The target is the tellurium resistance protein TehB from Sulfurimonas sp.

Target sequence: MQEDKQRWNDRYLDNPMPQSVSPLLEKYIGHAKVGQAIDVACGTGRNTHFLADLGFHVDAVDISDYALERVKNSSTIKKIDTDLDKYNLAPNKYDLIVNVNYLNRRLVSQMKDALKSGGVLVFETFIVAHGDFNLPTTNLDYLLRKNELLHSFIGLNIIYYEERVDVNLRGEKIKVASLVAKKA

Starting minibinder: SPEAEETRRALESIVRSRAAAEAAEGTEDSRLVLDLEPFGPRMAREALERSLGYDVGELERYLASQ

The predicted pose of the binder on its target:
């Protein structure tokens, strides 16, 4: 039994989740060839739906079957209910990888290999922060350190990188790293 | 050359943004922005590689030597 699955299902039940496409993804989507995409930890599918509407064939991956039930059924969306601690990305498969509000360091090297030549990575998640910042999780393994996201993908062609203070849906301060990069 | 000047501008932008973010660390104003889209992949790559070993003082010395 996956206590992690139940914990994530409970979070979706109890907490407001973003319902619209990531602004980072929307702004930089023009760099990606429409083709094969993966939405890593897709949640209820806000980014998956955006990509499918643009013509991508999307692997929508999440541990939460509750969240995946809310992802639209479509011939261009493949729902994958799996534990990302054990999931492996196929090499040379994706024109686009999307990773928002999730971190699994095991997957970083796999993401680089999974991009096709010319493939695009859009990655945005939380940085550990102290003081009056909100930590979105008590498990620090899910939080980036300063500079970590840039260094992890420095071998790709960096289009955009940002680290900033931002505000979550509850009005609380958070720190965020954003990266858009392209594989040569 | 125009290519060399564009690489120089990308490098300056990177180094100054990193210095500003370091100076504002821990505050609401802390923000690092590396917007490399306007420079294209080759010039952005070159600027990133040069910046990995430099700080603002090293950049200023480099520019003064040109």
């Amino acid at each position: 039994m996956q206590e992690d699955k139940q914990r994530w299902n409970d979070r979706y039940l109890d907490n407001p989740m973003p319902q619209s496409v990531s602004p980072l993804l929307e702004k930089y989507i023009g760099h990606a060839k429409v083709g094969q995409a993966i939405d890593v930890a897709c949640g209820t599918g806000r980014n998956t739906h955006f990509l499918a509407d643009l013509g991508f064939h999307v692997d929508a991956v999440d541990i939460s079957d509750y969240a995946l039930e809310r992802v639209k059924n479509s011939s261009t969306i493949k729902k994958i209910d799996t534990d990302l601690d054990k999931y492996n990305l196929a090499p040379n498969k994706y024109d686009l990888i999307v990773n928002v509000n999730y971190l699994n360091r095991r997957l970083v090297s796999q993401m680089k290999d999974a991009l096709k030549s010319g493939g695009v990575l859009v990655f945005e998640t939380f940085i550990v922060a102290h003081g009056d910042f909100n930590l979105p999780t008590t498990n620090l393994d899910y939080l980036l350190r300063k500079n970590e996201l840039l260094h992890s993908f420095i071998g790709l062609n960096i289009i955009y990188y940002e680290e900033r203070v931002d505000v979550n849906l509850r009005g609380e301060k958070i720190k965020v790293a954003s990266l858009v990069a392209k594989k040569a | 050359s125009p290519e060399a000047e564009e690489t120089r501008r990308a490098l300056e932008s990177i180094v100054r943004s990193r210095a500003a973010a370091e100076a504002a660390e821990g505050t609401e104003d802390s923000r690092l922005v590396l917007d490399l889209e306007p420079f294209g992949p080759r010039m952005a790559r070159e600027a990133l590689e040069r910046s990995l070993g430099y700080d603002v003082g090293e950049l200023e010395r480099y520019l003064a030597s040109q």

All structures here, and all verdicts on whether binding rises, falls or holds, are computed rather than measured.

## Round 1: Glu25Gln + Arg45Thr

The starting design is the first baseline. Its loop residue Glu25 forms a salt bridge with target Lys146, while Arg45, in helix 2, grazes target Gly155, Leu156 and Asn157. Predicted binding is far weaker, and the variant cannot be placed reliably on the target. Losing the charge pair or the long arginine could be responsible, but the two effects cannot be separated.

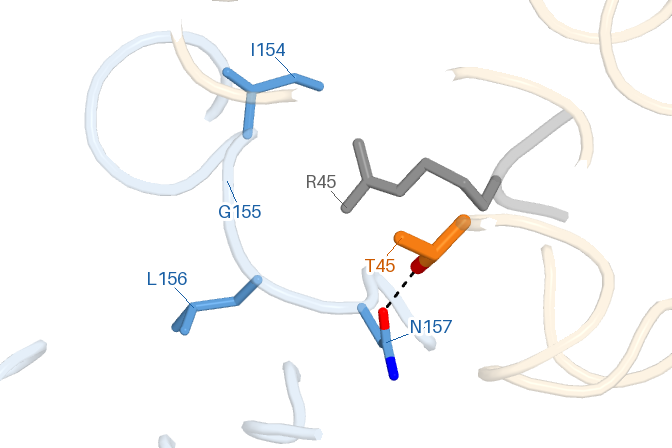
Arg45Thr beside target Ile154, Gly155, Leu156 and Asn157, with the old side chain gray, the new one orange and target residues blue. Here and below, any dashes link polar atoms that lie close in one sampled model; the text counts only contacts that most of the models share.

## Round 2: Asp35Ser + Arg45Met

Asp35, on the binder's strand, rests against target Tyr160, and Arg45 lightly touches the target loop around Gly155. The pair brings a large predicted loss, with no dependable binding geometry. Both mutations remove a charge near the target, and either could be at fault.

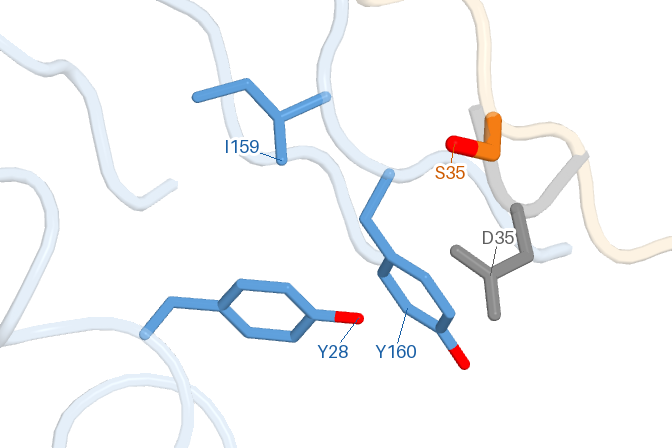
Asp35Ser with target Tyr28, Ile159 and Tyr160.

## Round 3: Asp35Leu

Binder Asp35, the neighbor of target Tyr160, now changes alone. The variant is a much poorer predicted binder and has no convincing placement. Leucine might seem a natural partner for an aromatic ring, but this position may need aspartate's charge or polarity.

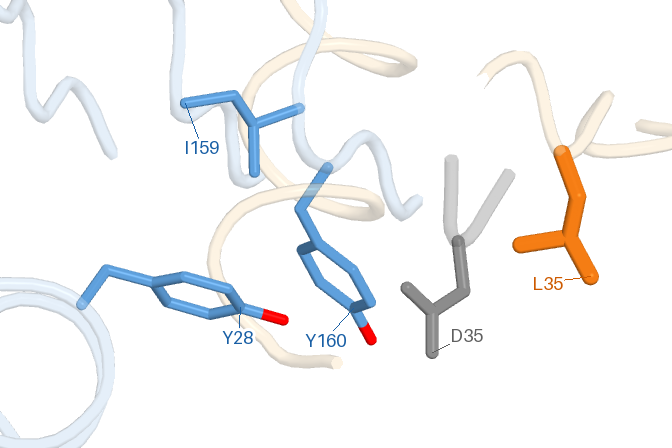
Asp35Leu overlaid on the baseline pose, with target Tyr28, Ile159 and Tyr160.

## Round 4: Glu22Gln

Glu22 sits in binder helix 1 and has no persistent target contact. With glutamine there, the design is predicted to bind far more weakly.

Gln22 finds no partner either, but other contacts shift. Binder Glu28 gives up its salt bridge to target Lys173 and lies against target Phe133, binder Asp29 takes over the bridge, and binder Leu52 meets target Leu150. Removing the charge may change how the nearby loop settles, though these exchanges do not explain so large a loss.

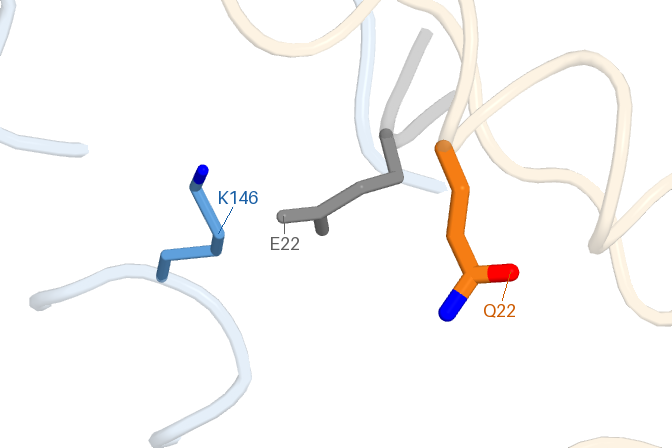
Glu22Gln with target Lys146.

## Round 5: Arg18Met + Tyr54Met

Neither Arg18, in binder helix 1, nor Tyr54, in the loop after helix 2, steadily touches the target. The result is a large predicted gain, and both mutations enter the baseline.

The methionines also stay out of the interface, but binder Arg45 gains a hydrogen bond to target Asn157. These flexible, nonpolar side chains may improve the binder's own packing and so position helix 2. Neither can be credited alone.

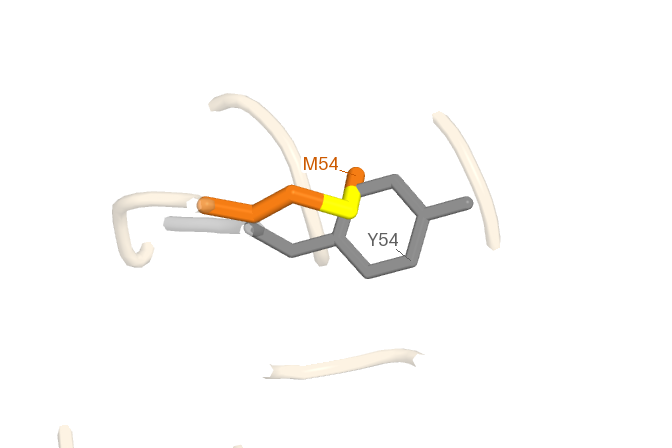
Tyr54Met, with the previous binder overlaid on the new pose and no target residue near enough to draw.

## Round 6: Glu49Arg

This mutation reverses a charge in binder helix 2, where Glu49 has no regular target partner. Predicted binding is essentially unchanged, and the baseline stays. Arg49 makes no lasting contact either, which suggests that the sign of this charge matters little.

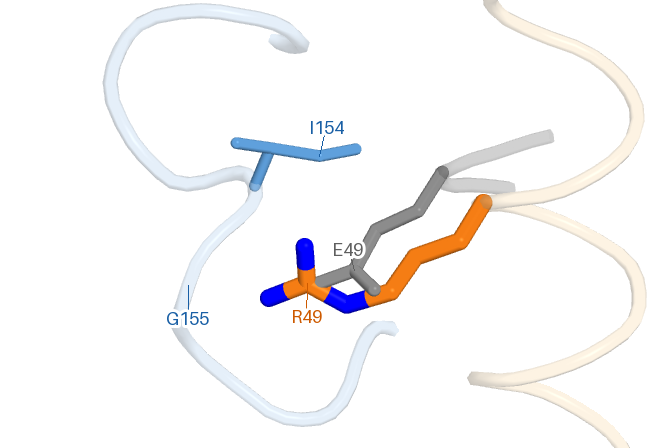
Glu49Arg with target Ile154 and Gly155.

## Round 7: Glu49Arg + Ala64Arg

The same reversal is paired with a mutation in binder helix 3, and neither original residue holds a target contact. The variant is predicted to bind about as well as the baseline and is not kept. Neither arginine engages the target, probably because both face solvent.

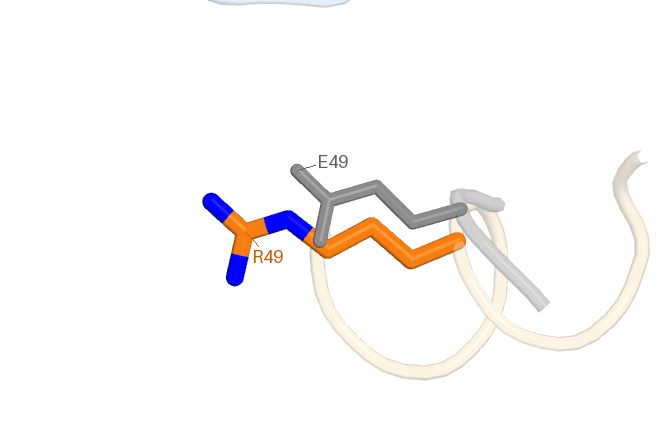
Glu49Arg, with no target residue within drawing range.

## Round 8: Val33Pro + Leu34Phe

On the binder's strand, Val33 lies against target Tyr160 and Glu162. Leu34 contacts target Tyr161 and shares a backbone hydrogen bond with it. Predicted binding is much weaker, and no well-defined complex emerges. Proline lacks a backbone NH and tends to distort strands, while phenylalanine may be too bulky here. Either could disrupt the pairing with the target's strand.

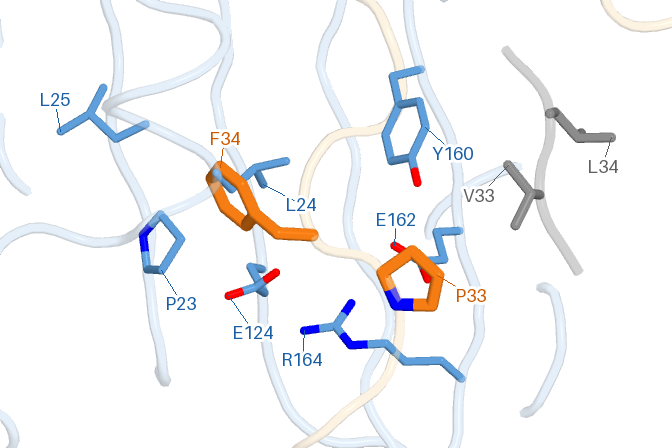
Val33Pro + Leu34Phe overlaid on the baseline pose, with target residues including Tyr160, Glu162 and Arg164.

## Round 9: Glu37Ser

Binder loop residue Glu37 touches target His31 and Ile159, hydrogen bonding to the histidine and, backbone to backbone, to the isoleucine. The serine variant is a poorer predicted binder and is dropped.

Ser37 keeps only the backbone bond, presumably because it is too short to reach His31. Elsewhere, binder Arg31 loses its packing against target Glu162, and binder Arg45 gains a hydrogen bond to the backbone of target Gly155, so the cost may not be purely local.

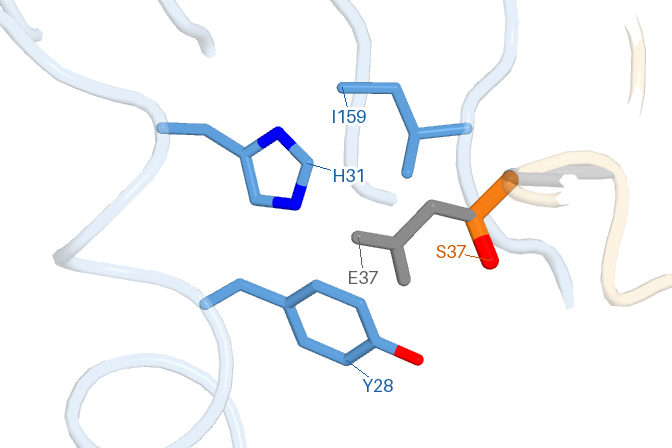
Glu37Ser with target Tyr28, His31 and Ile159.

## Round 10: Glu12Ile

Glu12, in binder helix 1, makes no sustained contact with the target. A large predicted loss follows, and the binder's placement becomes uncertain. Interface contacts offer no explanation. One possibility is that a nonpolar, beta-branched residue here unsettles the helix or its packing.

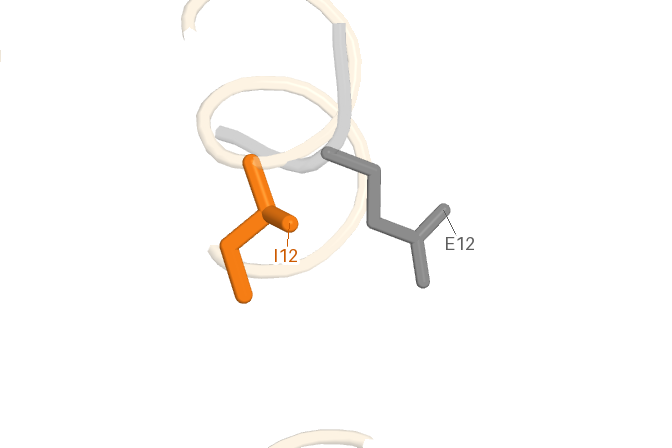
Glu12Ile overlaid on the baseline pose, with no target residue close enough to show.

## Round 11: Gly53Arg

Gly53 lies at the end of binder helix 2, without a steady target partner. The arginine variant is predicted to bind more tightly and becomes the baseline.

Arg53 itself stays off the target. However, binder Leu34 now reaches target Leu150, binder Leu36 settles against target Ile159, and binder Arg45 hydrogen bonds to the backbone of target Gly155. Arginine favors helices more than glycine does, so a firmer helix 2 may help seat the interface.

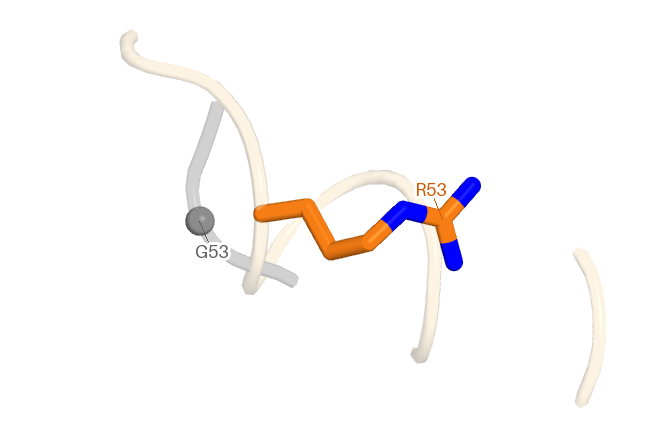
Gly53Arg, with no target residue near enough to draw.

## Round 12: Leu34Ala

Binder Leu34 now touches target Leu150 and Tyr161 and retains its backbone bond to the tyrosine. Trimming it to alanine makes a far poorer predicted binder.

Ala34 only brushes target Ile159, Tyr160 and Tyr161. The backbone bond disappears, as does the packing of binder Leu36 against target Ile159. Alanine is chemically able to make that bond, so leucine's nonpolar bulk probably holds the strands together.

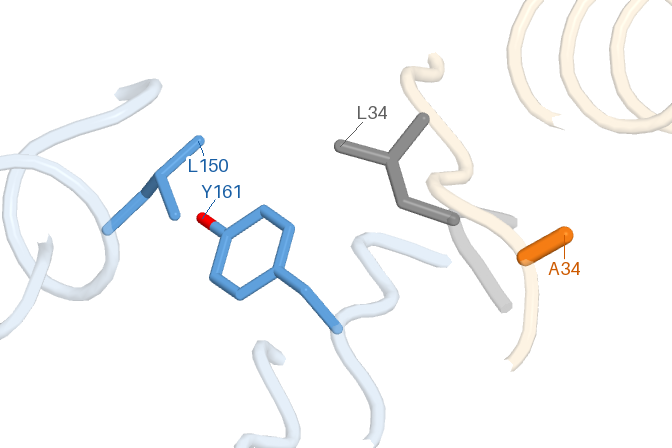
Leu34Ala with target Leu150 and Tyr161.

## Round 13: Glu37Ser

This mutation returns on the baseline carrying Arg53. Here binder Glu37 touches and hydrogen bonds to target His31, and meets target Ile159 through a backbone bond only. Predicted binding holds about level, and the baseline is retained.

Ser37 again keeps just the backbone bond, and binder Leu36 loses its packing with target Ile159. The His31 contacts vanish both here and in round 9, so their value seems to depend on the rest of the binder.

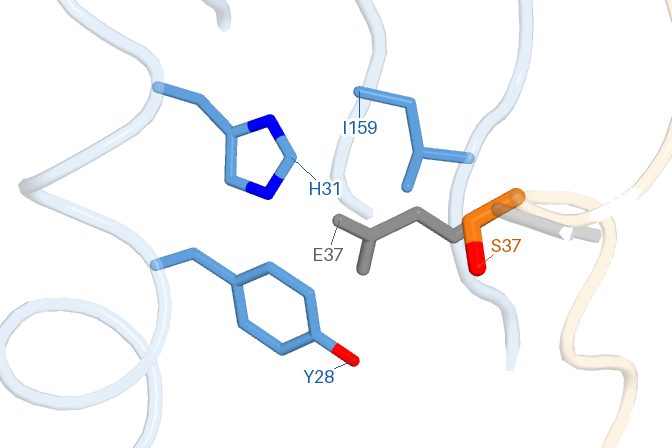
Glu37Ser beside target Tyr28, His31 and Ile159.

## Round 14: Pro41Asn + Leu48Gln

In binder helix 2, Pro41 rests on target Asn157, and Leu48 nestles among target Leu150, Ile154 and Ile158. The variant is predicted to bind much more weakly and lacks a reliable bound position. A polar amide likely suits that hydrophobic patch poorly, but losing proline's rigidity could also contribute.

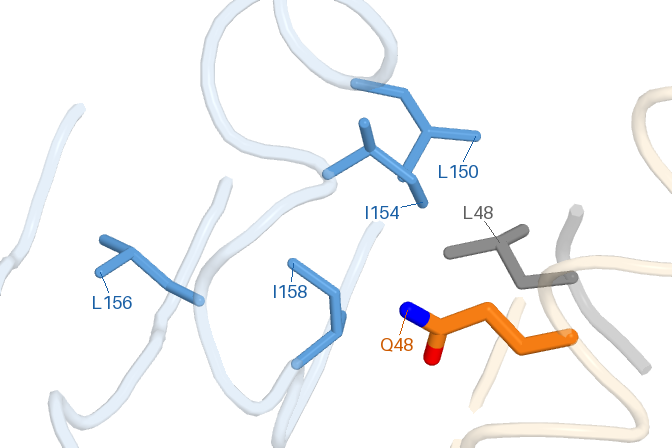
Leu48Gln with target Leu150, Ile154, Leu156 and Ile158.

## Round 15: Glu37Ser + Glu46Ser

Binder Glu37 bonds to target His31 and the Ile159 backbone, while Glu46, in helix 2, has no consistent target contact. There is no clear predicted gain or loss, and the pair is not adopted.

Ser37 preserves only the backbone bond, and Ser46 stays unengaged. Binder Leu34 loses target Leu150, and binder Arg45 loses its contacts with target Gly155. These contacts appear dispensable here, which cautions against attributing the round 11 gain to them.

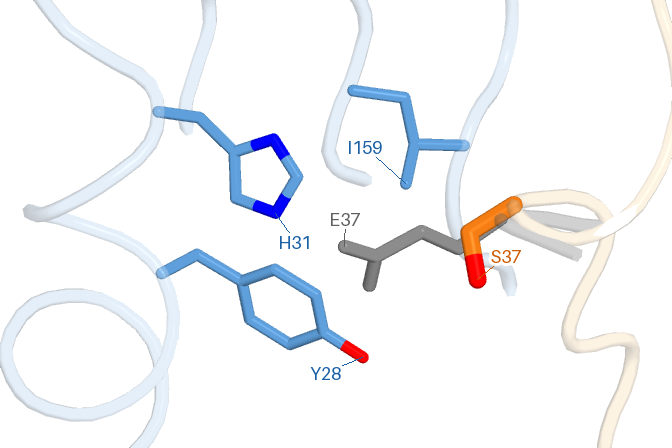
Glu37Ser near target Tyr28, His31 and Ile159.

## Round 16: Val33Ile

Binder Val33 sits against target Tyr160 and Glu162. Isoleucine gives a comparable predicted binder, so valine stays. Ile33 touches the same two residues, and its similar beta-branched shape probably preserves the strand.

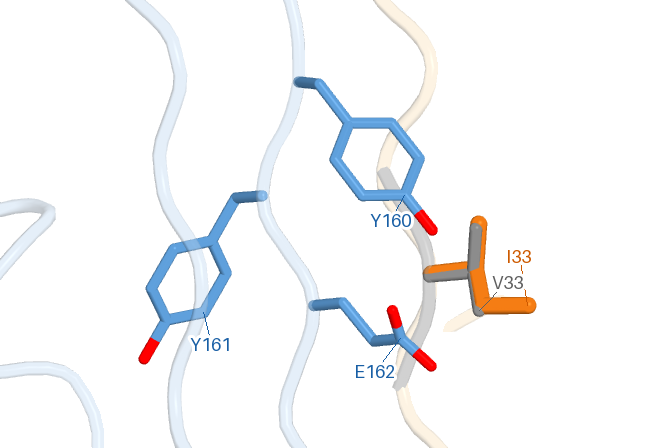
Val33Ile with target Tyr160, Tyr161 and Glu162.

## Round 17: Glu28Tyr + Glu37Leu

Both positions lie in binder loops. Glu28 skims target Val165, and Glu37 bonds to target His31 and the Ile159 backbone. Predicted binding is far weaker, with no trustworthy arrangement of the complex. Serine at position 37 is tolerated on this baseline, so losing the His31 bond alone is an unlikely cause. Leucine's nonpolar bulk, the new tyrosine or both may be responsible.

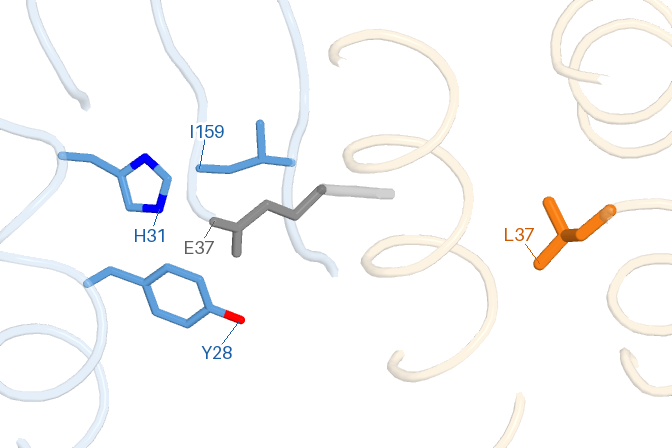
Glu37Leu overlaid on the baseline pose, with target Tyr28, His31 and Ile159.

## The final design

The best design is the round 11 baseline, Arg18Met + Gly53Arg + Tyr54Met, a far better predicted binder than the start.

Final sequence: SPEAEETRRALESIVRSMAAAEAAEGTEDSRLVLDLEPFGPRMAREALERSLRMDVGELERYLASQ

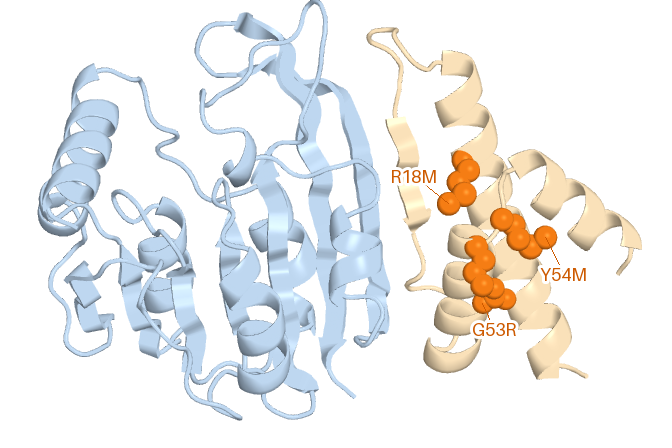
The whole final complex, with the target pale blue, the binder pale orange and side chains that differ from the start as orange spheres.

## What this target wants

The predictions favor a binder strand paired with the target's strand, with backbone hydrogen bonds from binder Leu32 to target Glu163, Leu34 to target Tyr161, and the following loop residues Leu36 and Glu37 to target Ile159. Binder position 34 appears to need leucine-like nonpolar bulk, and position 33 accepts valine or isoleucine. Binder Arg31 adds a salt bridge to target Glu162. Glutamate at position 37 reaches target His31, although serine does about as well once Arg53 is present.

Helix 2 supplies the rest of the modelled interface. Binder Leu48 and Leu52 cover the largely hydrophobic patch of target Leu150, His151, Ile154 and Ile158. Binder Pro41 rests on target Asn157, and the long Arg45 side chain hydrogen bonds to target Gly155, Leu156 and Asn157.

The predictions disfavor Leu34Ala and Asp35Leu, as well as Glu12Ile and Glu22Gln outside the interface. Proline in the strand, a polar residue at position 48 and replacement of Arg45 also look risky, though each is tested only alongside another mutation. None of the three retained mutations steadily touches the target, so the predictions favor preserving the contact residues while tuning the scaffold that presents them.